User: The target is Gcf1p from Candida: MLRSFVTSISPIGYNAVSLVSMRALATKAATTTTKKSTTKASPKTKKTTKKSTKPPKVDTKAIRLQKKINEARSAKKNLQQQIKDISTQHKTLSKQRKFEEKARSKIHKLAPGNFYSMFQKKRAGDSVAEFYQFPEEEKAKWIAARDAYWEKAKSYFTPKPKLGANGFAKYVQENYIRGDSLTETMKKLADEWNALSETEKQQYQISKEDKEKYKKALEKWKELRLKEYSDYLKFKENYKVEDDF

The starting minibinder is: MIEELEELIENREDDEIDYILQLMYWVYNLEKKGGGDKGKLIEERIERLRAELREEDYDESEVERVIRIIRAVLA

Co-folded model of the target and the binder:
Amino acid sequence: MLRSFVTSISPIGYNAVSLVSMRALATKAATTTTKKSTTKASPKTKKTTKKSTKPPKVDTKAIRLQKKINEARSAKKNLQQQIKDISTQHKTLSKQRKFEEKARSKIHKLAPGNFYSMFQKKRAGDSVAEFYQFPEEEKAKWIAARDAYWEKAKSYFTPKPKLGANGFAKYVQENYIRGDSLTETMKKLADEWNALSETEKQQYQISKEDKEKYKKALEKWKELRLKEYSDYLKFKENYKVEDDF
Amino acid sequence: MIEELEELIENREDDEIDYILQLMYWVYNLEKKGGGDKGKLIEERIERLRAELREEDYDESEVERVIRIIRAVLA
């Protein structure tokens, strides 16, 4: 599943039912926005109304207009609140997704970029420049501390399960012999593989049982990594570099 | 470069080798079939491989290493 992402884009049928509905909603929102009529503020009151003796019951139309204004203002506030709620929810979900992606990333991607700068209360670029000016003895001290830190940090993380090589890749793994030309060696191995019978190829296939074990281990690992990353972040927050000098 | 690939073949801790071997096998069969614009098809396949590696959280130095090895082998 993790190798090819064609399915995340290609299945228009899967997305056609949901995505078409969402696109229609988005189009309606855009259309609604463009339907907002511009109010021209150029009223012309040319009416020479004779001074009327009518009592002031004329406010019925003004009262209805004020009521419509109040209703429009209330609807606007409700929509503004809905936008705020959706924005907050999106921010929360985005943070959770980023946390999950980071937790499940390759262990080397969790390593600190510049170890010295982690402990300085100044810009990372300034800290990096300062580090490069240190005497070699001081640099070596920081490098040793980084290595000690990173060994402790790696201990928090269970490595990702591996399914192993399958088919031709497995054949190469077992039959590769260094020679004068990598290209010719690989051509030879490809020809040998293509010449194998289906029965002979079968010994290089990952069994259905092993694939199922891998899938179960992978799901367990995905959940385990969320806790491991949380624990690592607590370790990182409380880490004191003096302990590794 | 050849030493890097041989090292990857011998070190099964990295999934990178499977990507390289699959692409090399694909190219070999493409060339064996004969036919037209193989260079264009190979470059398109390499770009798909870049995308695949990035989806798997390989950083740019790892991606470029894989691509460099592939190009050295195909040359």

Model: Every structure and binding outcome here is a computed prediction rather than a measurement.

User: Would you expect the binder mutations Q22N and L23F together to destabilise the complex?

Model: No, the complex is likely stabilised, and this candidate becomes the incumbent. Neither original residue in helix 2 holds a steady target contact. The shorter N22 hydrogen-bonds to the backbone of target N166 and A169, while F23 stays unengaged. Binder D14 also gains a salt bridge to target K106. N22 looks the likelier contributor, but neither mutation is tested alone.

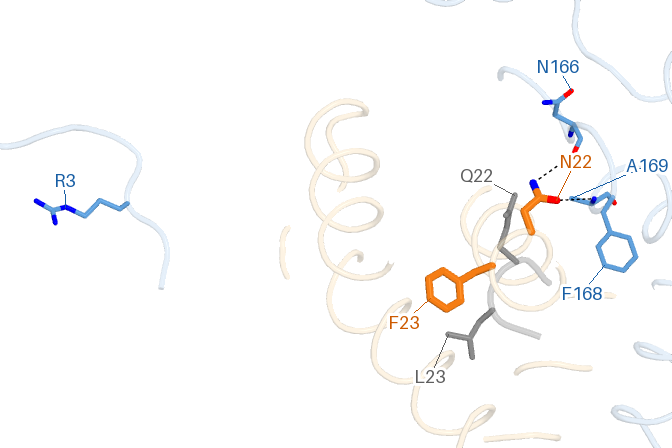
Q22N and L23F, with old side chains gray, new ones orange, and target R3, N166, F168 and A169 blue. Here and below, any dashes link polar atoms that lie close in one sampled model; the text counts only contacts that most of the models share.

User: How would you characterise the impact of E56R on the bound state?

Model: It is predicted to be essentially unaltered, so the incumbent stays. This helix 3 residue bonds to target K160 through its own backbone, which may explain why reversing the charge is tolerated.

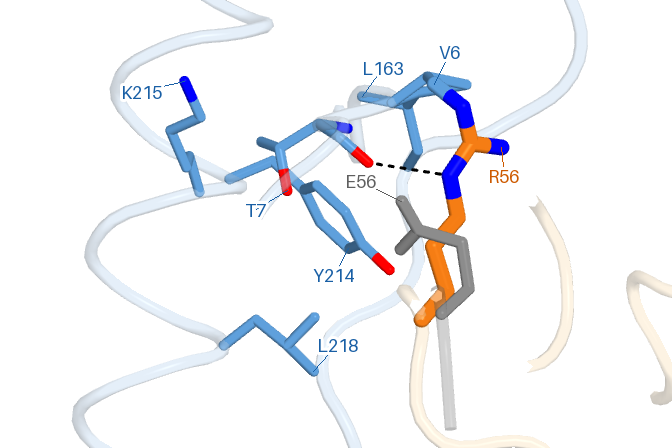
E56R with target V6, T7, L163, Y214, K215 and L218.

User: Is D15L worth pursuing for binding?

Model: No, it is predicted to bind worse. Either side chain in helix 2 rests against target K162, but neighbouring binder D14 loses its salt bridge to target K106. An acid probably suits these lysine-rich surroundings better.

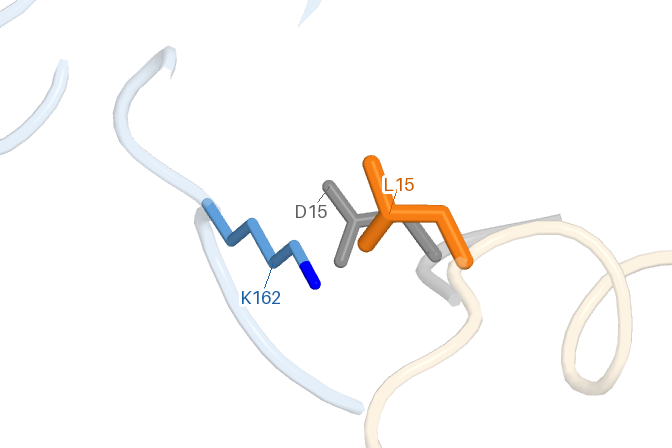
D15L with target K162.

User: Would you expect N29Q to destabilise the complex?

Model: No, stability likely stays about the same, so N29 remains. Both amides hydrogen-bond from helix 2 to target N194, despite their different lengths.

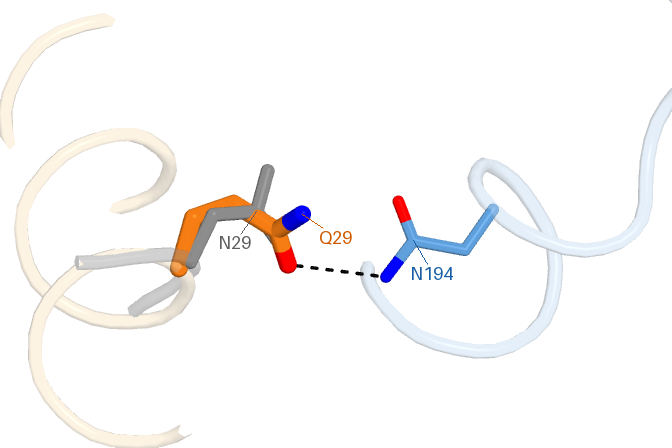
N29Q with target N194.

User: How does L5E affect the bound state?

Model: It is predicted to be destabilised. L5 in helix 1 packs against target L182, whereas glutamate pairs with target R146 in a shifted pose. Binder I2 and E6 lose hold of target L182 and R178 respectively, suggesting that the hydrophobic leucine helps seat this helix.

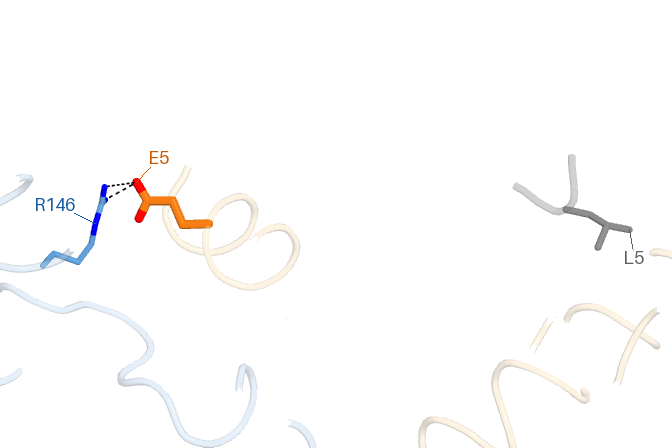
L5E with target R146, the old binder overlaid on the new pose.

User: Is E10Y worth pursuing?

Model: Not for binding, which is predicted to change little. The helix 1 tyrosine keeps contact with target Y176 and trades a salt bridge to target R178 for packing and a hydrogen bond to its backbone, apparently an even exchange.

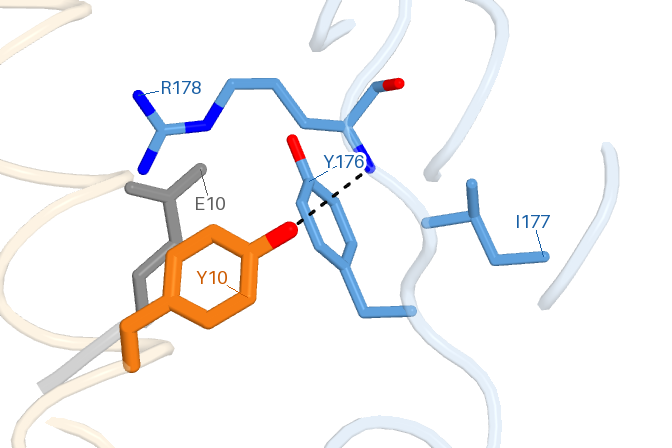
E10Y with target Y176, I177 and R178.

User: Would you expect E62W to destabilise the complex?

Model: Yes, it is likely destabilised. E62 in helix 4 forms a salt bridge with target K106, which tryptophan only grazes. Binder E16 and D59 also lose their bridges to target K106 and K109, so the acid seems to support a wider charged network.

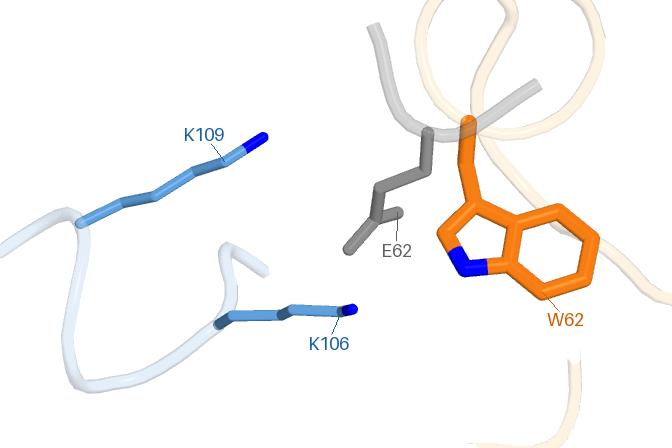
E62W with target K106 and K109.

User: How would you characterise the impact of D18N?

Model: The bound state is predicted to be stabilised, making this candidate the incumbent. N18 in helix 2 still lies against target A165 and A169, and adds hydrogen bonds to target Q173 and the G164 backbone. Unlike aspartate, asparagine has a side chain that donates hydrogen bonds, which may suit this site. Binder R12 and D15 also gain bonds to the target backbone.

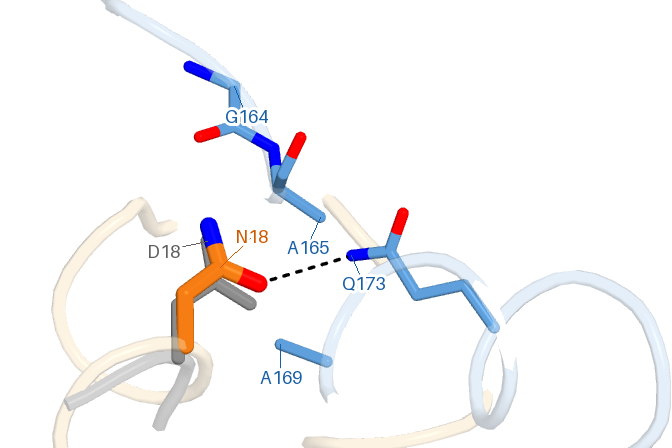
D18N with target G164, A165, A169 and Q173.

User: Is E6N worth pursuing?

Model: Not for binding, as the prediction is about level. Asparagine in helix 1 keeps the hydrogen bond to target Y176 but gives up the salt bridge to target R178, which appears dispensable.

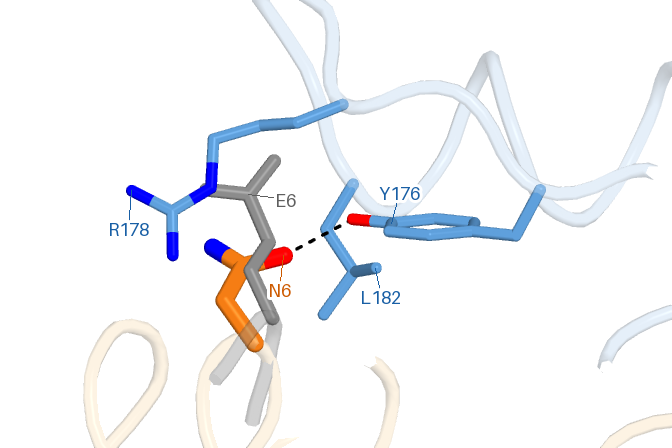
E6N with target Y176, R178 and L182.

User: Would you expect M24W to destabilise the complex?

Model: No, stability likely stays much the same, and M24 is retained. From helix 2, methionine touches target M186, while tryptophan also reaches target F168, K187 and A190. Binder N18 loses its packing against target A169, perhaps offsetting the broader contact.

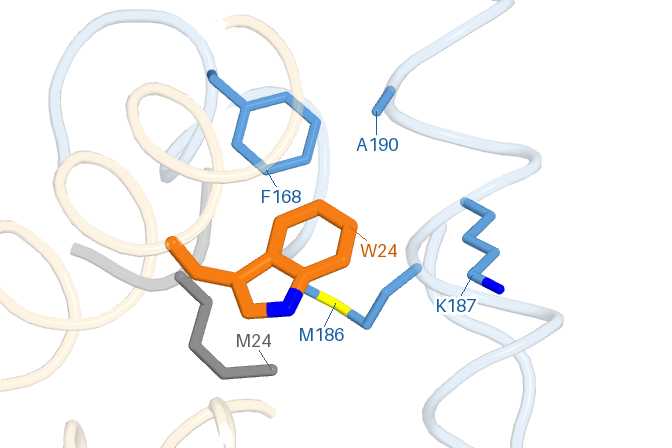
M24W with target F168, M186, K187 and A190.

User: What does E10D do to the bound state?

Model: It is predicted to be largely unaltered. The shorter acid loses the salt bridge to target R178 and only brushes target Y176. As with E10Y, that bridge seems unnecessary.

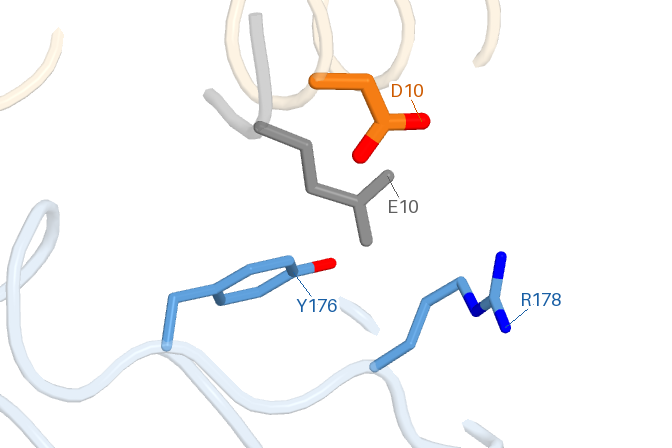
E10D with target Y176 and R178.

User: Is Y25M worth pursuing for binding?

Model: No, weaker binding is expected. Y25 in helix 2 nestles against target F168, A190 and W193 and hydrogen-bonds to target N194. Methionine keeps the hydrophobic partners but loses N194, and binder N22 loses its bond to target A169. The site probably favors a ring with a polar tip.

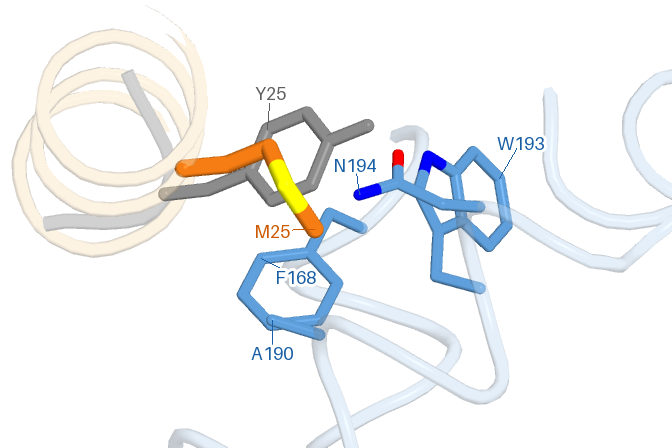
Y25M with target F168, A190, W193 and N194.

User: Would you expect E16D with E56D to destabilise the complex?

Model: Yes, it is likely destabilised, and the pose shifts. Binder position 16, in helix 2, loses its salt bridge to target K106. Position 56 loses its bonds to target K160, Y214 and K215. The shorter acids may lack the reach, though their effects cannot be separated.

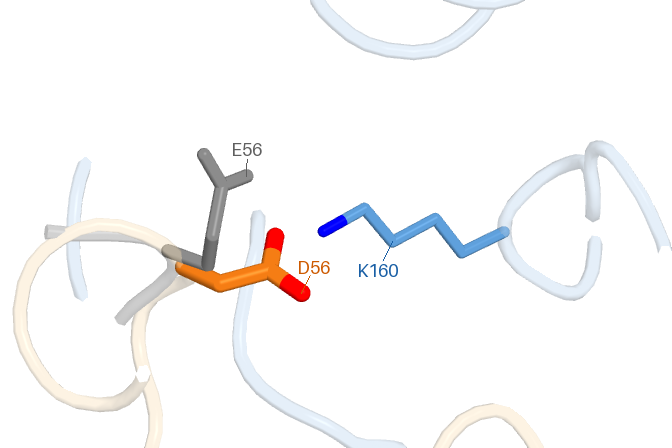
E56D with target K160, the old binder overlaid on the new pose.

User: How would you characterise the impact of Y58W?

Model: The bound state is predicted to be destabilised. Either loop residue scarcely meets target K160, so the local contacts do not explain this. Farther away, binder R12, E13 and D15 lose hydrogen bonds, while D14 and N18 gain others.

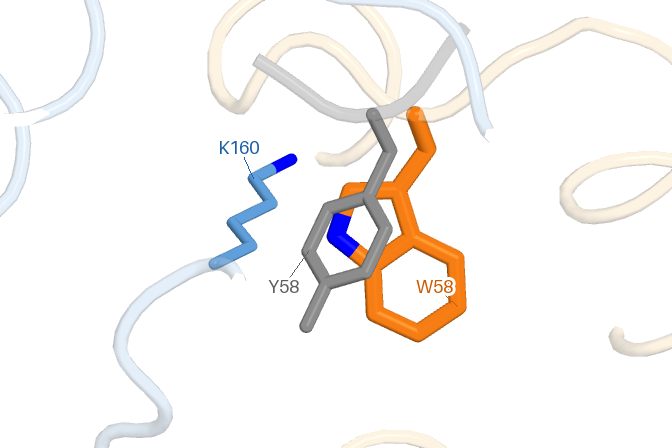
Y58W with target K160.

User: Is D57A worth pursuing for binding?

Model: Yes, it is predicted to bind better and becomes the incumbent. This loop residue gives up a salt bridge to target K222 and a backbone bond to target K160, settling against target W221 instead. Binder E55, E56 and D59 gain contacts with target K222, Y214 and E101 respectively. A small nonpolar side chain may let the whole segment fit more closely.

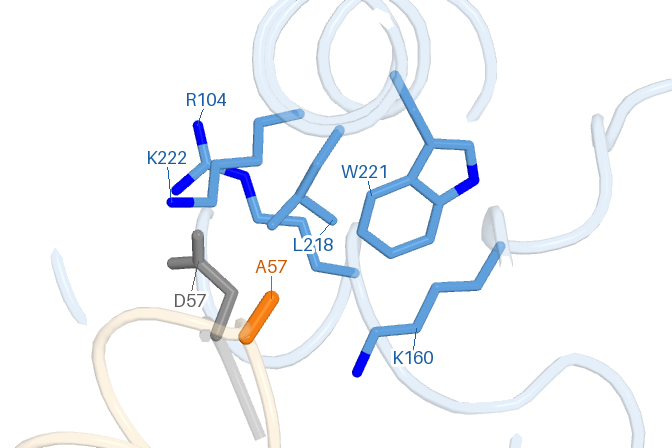
D57A with target R104, K160, L218, W221 and K222.

User: Would you expect E6R to destabilise the complex?

Model: No, stability likely stays about the same, so E6 remains. Arginine replaces the salt bridge to target R178 with a close like charge. It keeps contact with target L182 and bonds to the backbone of target G179, which may compensate.

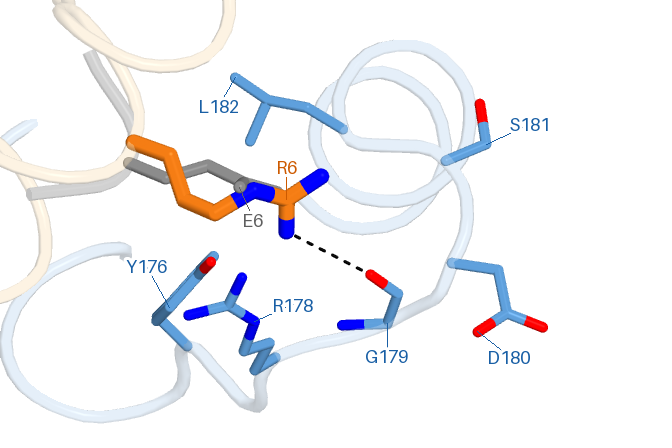
E6R with target Y176, R178, G179 and L182.

User: Is I2L worth pursuing?

Model: Not for binding, which is expected to be about equal, so I2 stays. Both hydrophobic isomers in helix 1 rest against target L182.

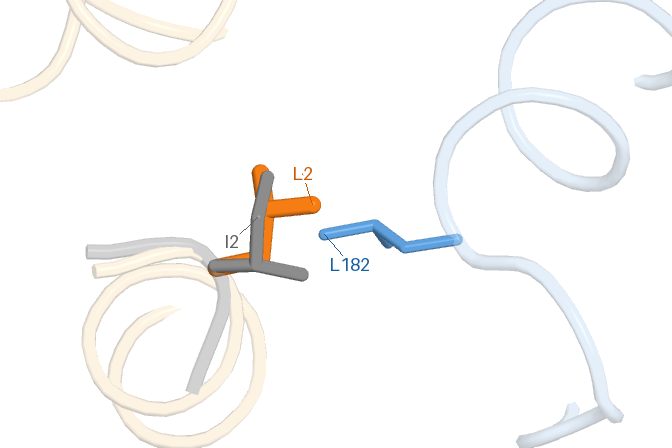
I2L with target L182.

User: Which design comes out best overall?

Model: The incumbent carrying D18N, Q22N, L23F and D57A is predicted to bind far better than the start, with a confidently modelled interface. Its sequence is: MIEELEELIENREDDEINYILNFMYWVYNLEKKGGGDKGKLIEERIERLRAELREEAYDESEVERVIRIIRAVLA

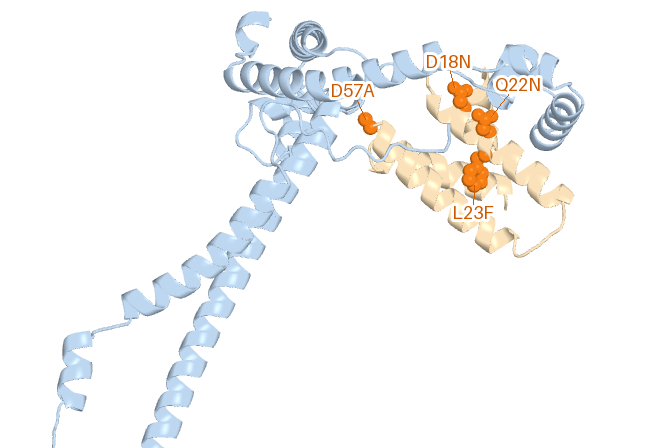
The final complex, with the target pale blue, the binder pale orange and the mutated side chains as orange spheres.

User: What does this target want from a binder?

Model: Along binder helix 2, the predictions favor short amides that bond to the target backbone, at 18 and probably 22. They prefer tyrosine to methionine at 25, against target F168, W193 and N194. Nearby, binder L21 and M24 cover target M186, while binder Y28 and K32 engage target D191, although of these only M24 is varied.

They also favor hydrophobic residues at binder 2 and 5 against target L182, and a small nonpolar residue at 57 against target W221. Acids suit binder 15, beside target K162, and binder 62 and possibly 16, facing target K106.

Binder positions 6, 10, 24 and 29 tolerate the mutations tried without predicted gain. The predictions argue against putting an acid at 5, replacing the acids at 15 or 62 with hydrophobic residues, shortening 16 and 56 together, or placing tryptophan at 58.